# An antibody Fv against a helix-turn-helix protein

The target is a helix-turn-helix domain-containing protein, possibly represented here by just one domain.

Target sequence: MTLNDQLRHLPKFLTVREVADFTFCHDRTVRRWIRSGTLSALETPEGLRIPRRELRRFLGLQEAS

Starting Fv: VH: EVQLVQSGAEVKKPGASVKVSCKASGYTFTEHKMHWVRQAPGQGLEWIGGISISINYTVYRRKFQGRVTMTADTSTSTVYMELSSLRSEDTAVYYCARDGDDGGFEVWGQGTLVTVSS VL: DVQVTQSPSSLSASVGDRVTITCRSSQSNQLYDSDNQLSWYLHKPGKAPQLLIYEVSDRASGVPDRFSGSGSGTDFTLTISSLQPEDFATYYCMQSYIMSYTFGQGTKVEIK

In silico complex, binder last:
């Protein structure tokens, strides 16, 4: 199963923790990516949300189909 | 309070498989990743792979791809690592390790000796 | 694969000595700020590894202040300012990359 196939099973909008879980890194690192602008996130009343398509872009992946 | 307790030592023959368990307690099981690390006699630590339990996602070091499977059972708070097609060089102590709240591999199991011999 | 090399492979020192161990990776992930995820571990025979330093320079809970970490890019250092009898161990750095972790080969610290 490719990385892009695995990404398709994630929510359309991810929390910082979910991004950290998929990239196998710590929440602090994901927040650092967001602060530096290398990963785009939406501010919501429930906290930061990362669109799945943005994570795909960040990882250098293309839409599978 | 946070504990990782691993299954006991195993002796296996070449070509067999081994399945090591790692039971977690003292924290919310699904909120952390679990990693597996081994140390062969006279060698250093070697990361094998890990599982992000919340999203049921596994990553394996390339040299183990195809021989290792990691799974989690949330009802028992237990992670398993199965290594197949065992060779003598797979003789090692196998550790599970949980990522920390702030980083690094903060909590470690006691280790499980797997011996592969003819 | 990324190579992570520690230097030296072993050393002998006396109680009270300042000890410096280096960790070097064969490449840096310039696209991602993963260099800040370097950690250091202490490992004694028959015991589980123990986290000493995470994120290059942050001490883990309960770790004495004689342990410090520094570095950036591909070069990182663990310093023990005054070696104690309980510090005989093998020390490992661990470099993190996207979806990958690599330990250095280890540095054995022995007392003279």
């Amino acid at each position: 199963m490719t990385l892009n196939d695995q990404l398709r099973h994630l929510p359309k909008f991810l929390t910082v923790r979910e991004v950290a879980d998929f990239t196998f890194c710590h929440d602090r690192t994901v927040r650092r990516w967001i602060r530096s602008g290398t990963l785009s996130a939406l501010e919501t009343p429930e906290g930061l949300r990362i669109p799945r398509r943005e994570l795909r872009r960040f990882l250098g992946l293309q839409e599978a189909s | 309070e946070v504990q990782l307790v691993q299954s006991g030592a195993e002796v296996k023959k070449p070509g067999a498989s081994v399945k090591v368990s790692c039971k977690a307690s003292g924290y919310t099981f699904t909120e952390h990743k679990m990693h597996w690390v081994r140390q062969a006699p006279g060698q250093g630590l070697e990361w094998i792979g890990g599982i992000s339990i919340s999203i049921n996602y596994t990553v394996y070091r390339r040299k183990f791809q195809g021989r290792v499977t990691m799974t989690a059972d949330t009802s028992t708070s237990t992670v398993y690592m199965e290594l197949s097609s065992l060779r003598s060089e797979d003789t090692a102590v196998y550790y599970c390790a949980r990522d920390g709240d702030d980083g690094g591999f903060e909590v470690w199991g006691q280790g499980t000796l797997v011996t592969v011999s003819s | 694969d990324v190579q992570v090399t520690q230097s030296p492979s072993s050393l002998s020192a006396s109680v009270g000595d300042r000890v410096t161990i280096t960790c070097r990776s064969s490449q840096s992930n310039q696209l991602y700020d993963s260099d800040n995820q370097l950690s250091w571990y202490l490992h004694k025979p028959g015991k589980a590894p123990q986290l000493l330093i995470y994120e290059v320079s942050d001490r883990a809970s309960g770790v004495p202040d004689r342990f410090s970490g520094s570095g950036s890019g591909t070069d990182f250092t663990l310093t023990i300012s005054s070696l104690q009898p309980e510090d005989f161990a093998t020390y490992y750095c661990m470099q993190s990359y996207i979806m990958s972790y690599t330990f250095g080969q280890g540095t054995k610290v022995e007392i003279k």

The site centres on the target loop F24, C25 and H26. The helical stretch before it carries R17, D21, F22 and T23, and the one after it carries D27, R28, T29, R32 and W33. L3, Q6, F58 and L59 contribute from farther along the sequence.

Numbering is sequential along each chain. Antibody residues are marked heavy-chain or light-chain, and unmarked residues belong to the target. Every structure and outcome here is a computed prediction, not a measurement.

## The target loop at F24 and H26

The first mutant combines heavy-chain G to V at position 50, in CDR-H2, with light-chain Y to M at position 101, in CDR-L3. It is predicted to be tolerated, with no clear gain, so the starting Fv remains the working design. Both new side chains rest against F24, but the tyrosine's hydrogen bond to the F24 backbone disappears. The pose shifts, and heavy-chain K33 loses its salt bridge to D21, so gains and losses may cancel.

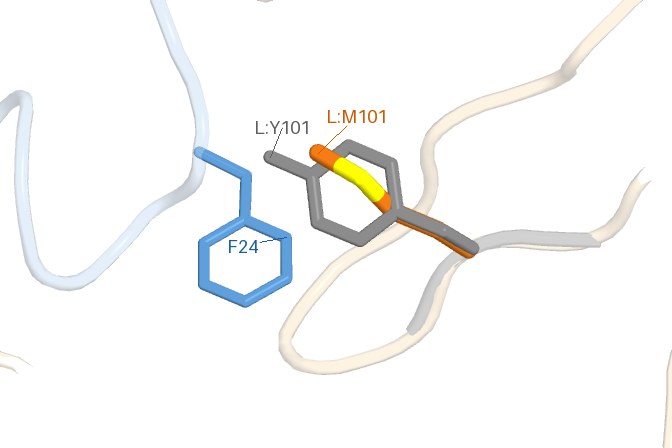
Light-chain Y to M at position 101 beside F24, with the old binder laid onto the new pose (old side chain gray, new orange, target blue). Only one of the repeated predictions is pictured each time, with dashes for its possible hydrogen bonds; only those that persist from model to model count as bonds in the text.

Heavy-chain K to P at position 33, in CDR-H1, is predicted to be severely damaging. The lysine forms a salt bridge with D21 and hydrogen bonds to the backbone of A20 and C25. Proline can do neither and may also distort the loop. No reliable pose emerges.

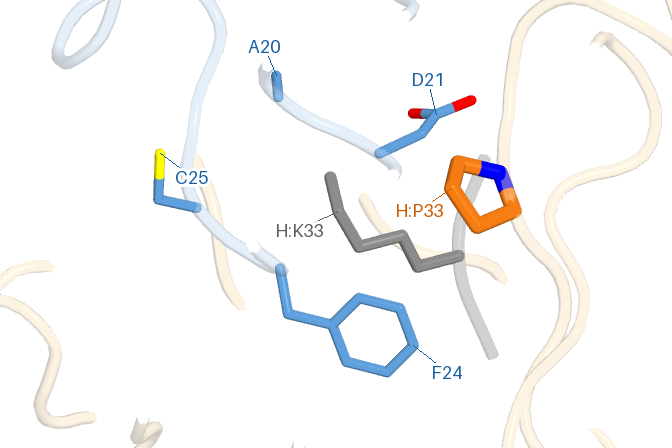
Heavy-chain K to P at position 33, with A20, D21, F24 and C25.

In CDR-H3, heavy-chain G to Q at position 100 is predicted to be damaging. Its backbone hydrogen bond to H26 survives, and some packing appears elsewhere, so the contacts do not explain the decline.

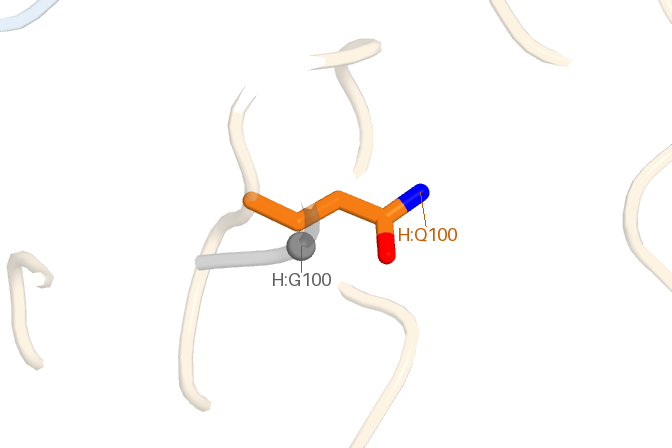
Heavy-chain G to Q at position 100, with no target residue near enough to draw.

Heavy-chain G to A at position 100 is also predicted to be damaging. The bond to H26 again persists, although light-chain Y32 loses its hydrogen bond to the F58 backbone. Since even a methyl group carries a cost, the loop may need a backbone shape that glycine adopts most easily.

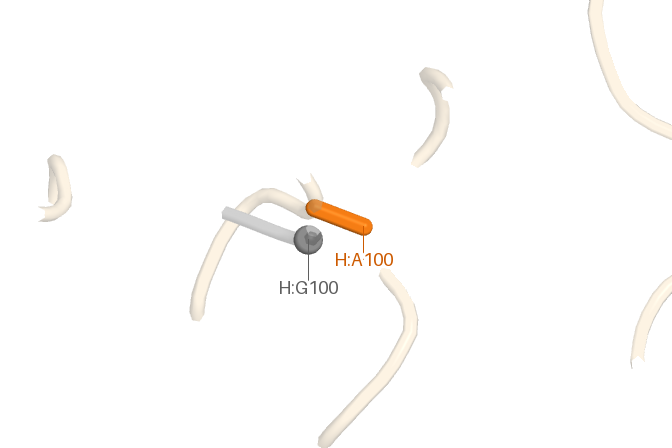
Heavy-chain G to A at position 100, with no target residue within drawing range.

## The hydrophobic patch and the basic helix

The next mutant pairs heavy-chain V to D at position 59, in CDR-H2, with light-chain D to E at position 33, in CDR-L1. It is predicted to be severely damaging and yields no dependable pose. The valine lies against F24, whereas light-chain D33 only grazes R32. Placing a carboxylate against a nonpolar ring is a plausible cause, but neither substitution is tested alone.

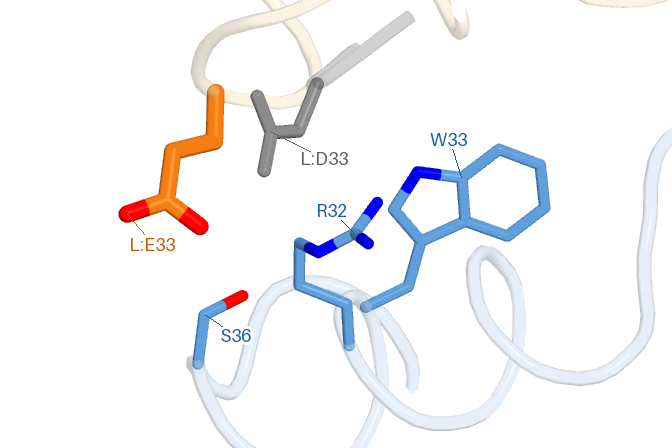
Light-chain D to E at position 33 near R32, W33 and S36, with the mutant laid onto the earlier pose.

Light-chain E to Q at position 55, in CDR-L2, is predicted to be damaging. Salt bridges to R28 and R32 give way to a hydrogen bond to R28. Glutamine is nearly the same size as glutamate, which suggests that this basic helix rewards the negative charge itself.

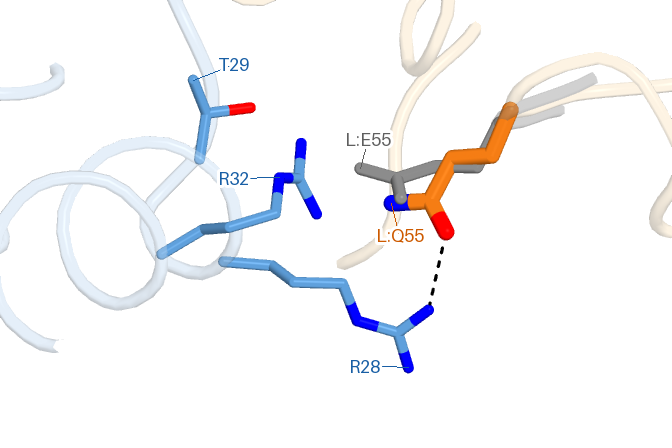
Light-chain E to Q at position 55, with R28, T29 and R32.

In CDR-L3, light-chain M to A at position 99 is predicted to be damaging. The backbone hydrogen bond with T23 remains, but alanine cannot reproduce methionine's packing against L3, F22 and T23. New contacts from neighbouring light-chain I98 apparently fail to compensate.

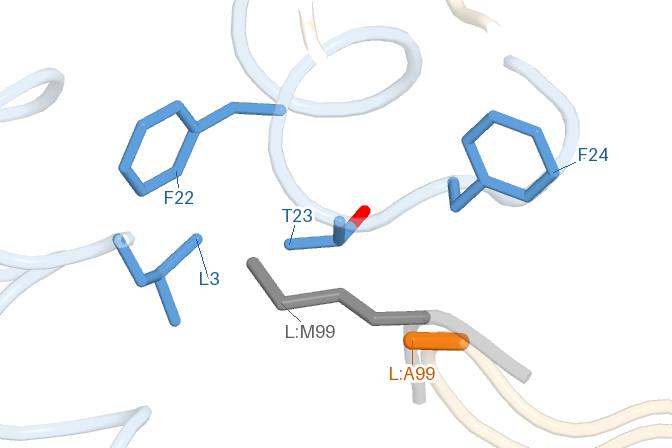
Light-chain M to A at position 99, with L3, F22, T23 and F24.

## From R17 across the target loop

Heavy-chain D to R at position 101, in CDR-H3, is predicted to be advantageous and enters the working design. The aspartate's backbone bond to H26 is replaced by arginine packing against R17, despite their like charges. Around H26, heavy-chain G100 loses a hydrogen bond while heavy-chain D99 and light-chain Q37 gain new ones. The packing and rearrangement may together outweigh the repulsion.

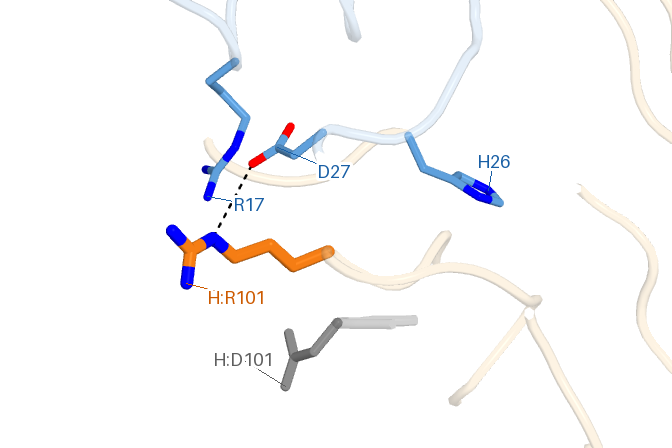
Heavy-chain D to R at position 101, with R17, H26 and D27.

Together, heavy-chain G to V at position 50 and V to W at position 59 are predicted to be severely damaging, leaving no credible pose. Both positions face F24, the glycine only marginally. Valine at position 50 is tolerated in the first mutant, so crowding by tryptophan, alone or with that valine, is a reasonable inference.

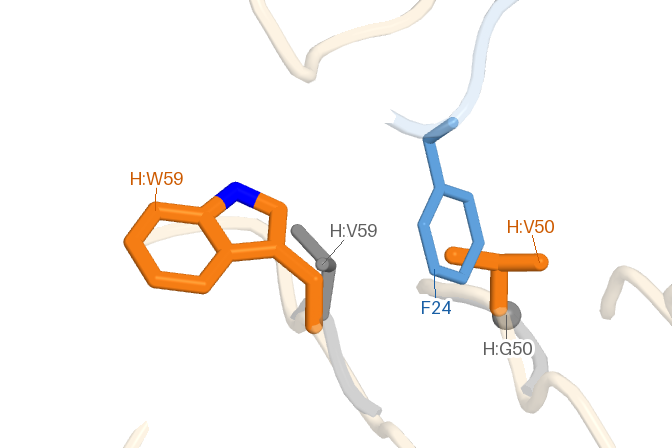
Heavy-chain G to V at position 50 and V to W at position 59 around F24, with the mutant laid onto the earlier pose.

Heavy-chain R to G at position 101 is predicted to be damaging. Glycine gives up the packing against R17 and merely brushes H26. The bonds from heavy-chain D99 and light-chain Q37 to H26 also vanish, supporting the idea that arginine helps organise its surroundings.

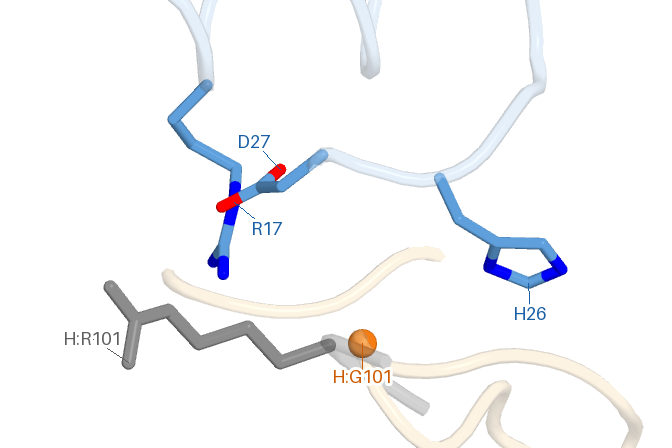
Heavy-chain R to G at position 101, with R17, H26 and D27.

A mutant with heavy-chain K to L at position 33 and light-chain Q to L at position 37, in CDR-L1, is predicted to be damaging. Heavy-chain L33 still touches D21 and F24 but lacks the salt bridge and the bond to the C25 backbone. Light-chain L37 touches H26 without glutamine's hydrogen bonds to H26 and T29. Packing seems a poor replacement for polar partners here, though the cost cannot be assigned to either site.

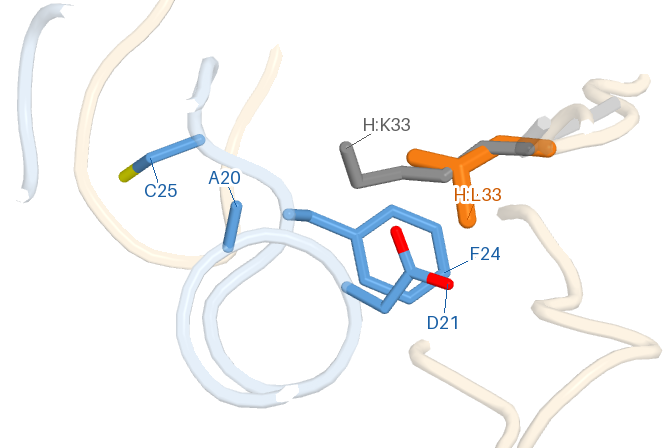
Heavy-chain K to L at position 33, with A20, D21, F24 and C25.

Combining heavy-chain G to T at position 103, in CDR-H3, with light-chain N to H at position 29, in CDR-L1, is predicted to be advantageous, and both are carried forward. Heavy-chain T103 makes a backbone hydrogen bond to H26, which the glycine scarcely reaches in the preceding design. Heavy-chain R101 gains a salt bridge to D21, and heavy-chain D102 bonds to the D27 backbone. Light-chain position 29 has no consistent target contact before or after. A better-seated CDR-H3 is plausible, but the credit belongs to the pair.

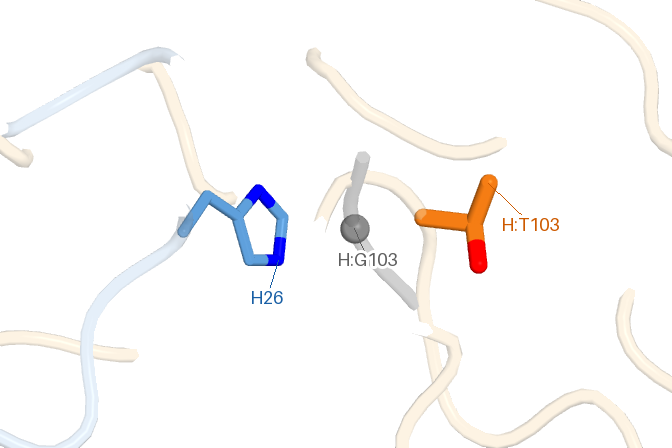
Heavy-chain G to T at position 103, beside H26.

Heavy-chain R to D at position 101 with light-chain E to G at position 55 is predicted to be severely damaging, and no trustworthy pose results. In the working design, the arginine forms salt bridges with D21 and D27, and the glutamate with R28 and R32. Reversing one charge and deleting the other probably undermines both attachments.

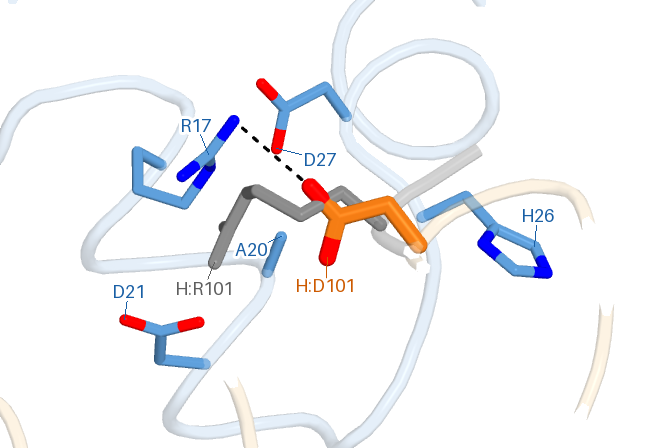
Heavy-chain R to D at position 101, with R17, A20, D21, H26 and D27.

## The surface around D21 and F22

In CDR-H2, heavy-chain Y to T at position 57 is predicted to be tolerated, but is not adopted. Threonine keeps contact with Q6 and F22 while losing L3 and F24. A new backbone hydrogen bond from heavy-chain T58 to Q6 may offset the missing ring.

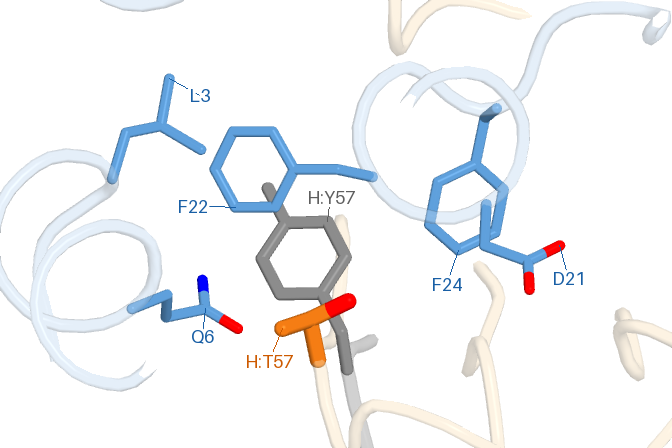
Heavy-chain Y to T at position 57, with L3, Q6, D21, F22 and F24.

Light-chain M to Y at position 99 is likewise predicted to be tolerated, leaving the working design unchanged. Tyrosine covers L3, F22 and T23, reaches F24, and trades the backbone bond with T23 for a bond to the F22 backbone. Set beside the alanine result, this suggests that covering the patch matters more than the exact side chain.

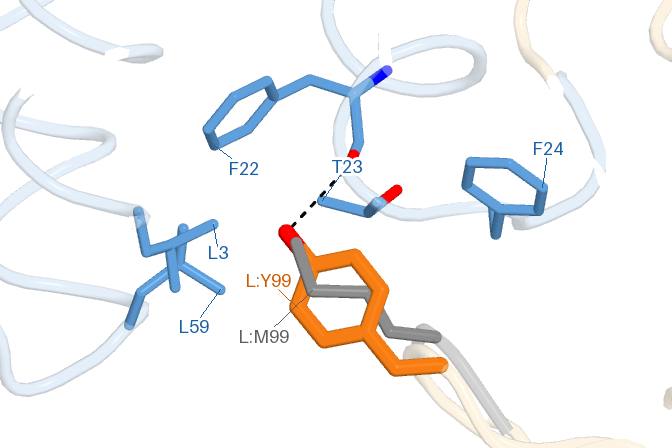
Light-chain M to Y at position 99, with L3, F22, T23, F24 and L59.

Heavy-chain K to P at position 33, now made in the updated working design, is again predicted to be severely damaging. Proline retains only contact with F24, losing the links to A20, D21 and C25. The pose shifts, and heavy-chain R101 exchanges contacts with R17 and D27 for C25 and H26. The remodelled CDR-H3 apparently cannot make up for the lysine.

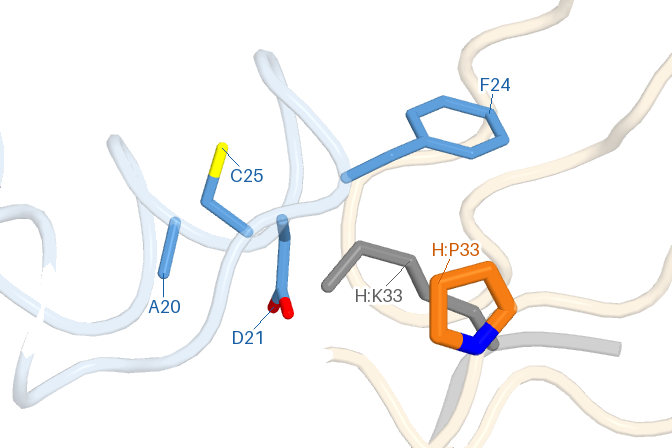
Heavy-chain K to P at position 33, shown with A20, D21, F24 and C25.

Heavy-chain Y to F at position 57 is predicted to be advantageous and joins the working design. The ring meets L3, Q6, F22 and F24 as before, while heavy-chain E31 gains a salt bridge to R17. Shedding a hydroxyl may suit this largely nonpolar patch, although the unchanged local contacts do not establish that.

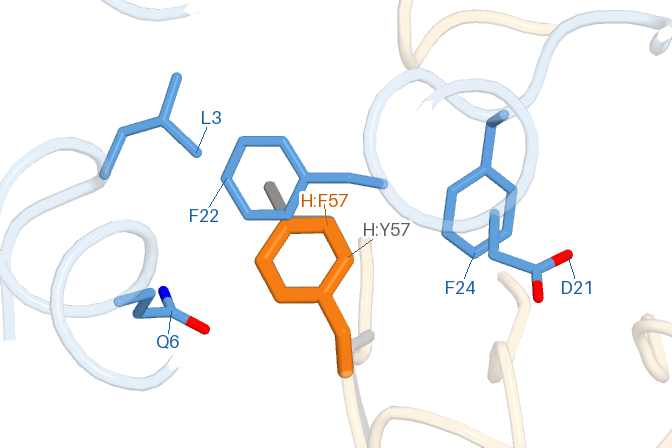
Heavy-chain Y to F at position 57, with L3, Q6, D21, F22 and F24.

## CDR-H3 along H26, D27 and R28

Heavy-chain R to D at position 101 together with T to P at position 103 is predicted to be damaging and is not kept. Aspartate makes a backbone bond to H26 but forfeits the salt bridges to D21 and D27. Proline, which has no backbone NH, leans on H26 and R28 without threonine's hydrogen bond. Heavy-chain D102 also loses its bonds to the backbone of D27 and R28. Either substitution could contribute to the decline.

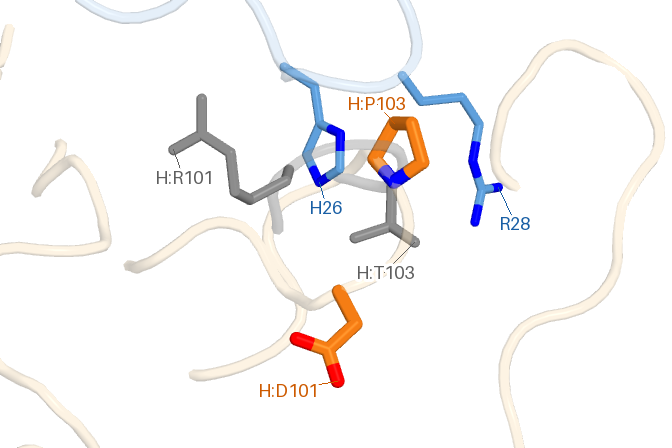
Heavy-chain R to D at position 101 and T to P at position 103 near H26 and R28, with the old binder laid onto the new pose.

## The whole interface

The best design overall carries heavy-chain F57, R101 and T103 and light-chain H29. Relative to the starting Fv, this set is predicted to be strongly advantageous, and its interface is modelled with confidence.

Final Fv: VH: EVQLVQSGAEVKKPGASVKVSCKASGYTFTEHKMHWVRQAPGQGLEWIGGISISINFTVYRRKFQGRVTMTADTSTSTVYMELSSLRSEDTAVYYCARDGRDTGFEVWGQGTLVTVSS VL: DVQVTQSPSSLSASVGDRVTITCRSSQSHQLYDSDNQLSWYLHKPGKAPQLLIYEVSDRASGVPDRFSGSGSGTDFTLTISSLQPEDFATYYCMQSYIMSYTFGQGTKVEIK

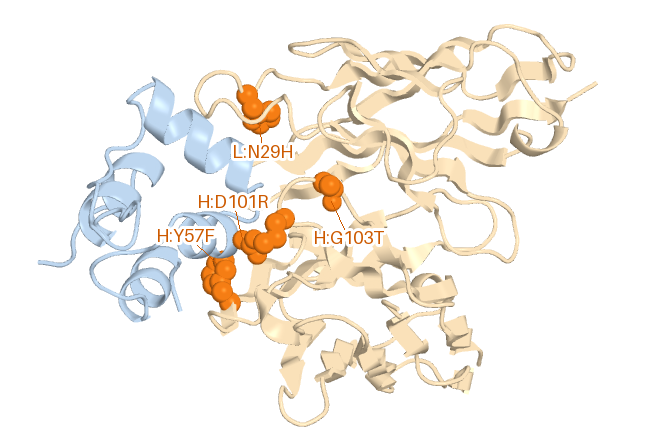
The final complex, with the target pale blue, the binder pale orange and side chains that differ from the start as orange spheres.

The predictions favor a binder that matches the target's charges locally. Heavy-chain K33 meets D21, heavy-chain R101 meets D21 and D27, and acidic light-chain E55 meets R28 and R32. Around H26, they favor hydrogen bonding from light-chain Q37 and the CDR-H3 backbone, with glycine at heavy-chain position 100. Heavy-chain T103 belongs to this arrangement, though its predicted gain is seen only alongside light-chain H29.

On the patch formed by L3, F22 and F24, the predictions favor phenylalanine at heavy-chain position 57, a compact nonpolar valine at heavy-chain position 59, and a large side chain such as methionine or tyrosine at light-chain position 99.

They argue against proline at heavy-chain position 33, added bulk at heavy-chain position 100, a short side chain at light-chain position 99, and removal of the paired charges. Less directly, the double mutants warn against charge or bulk at heavy-chain position 59, and against trading hydrogen bonds to the target loop for packing alone.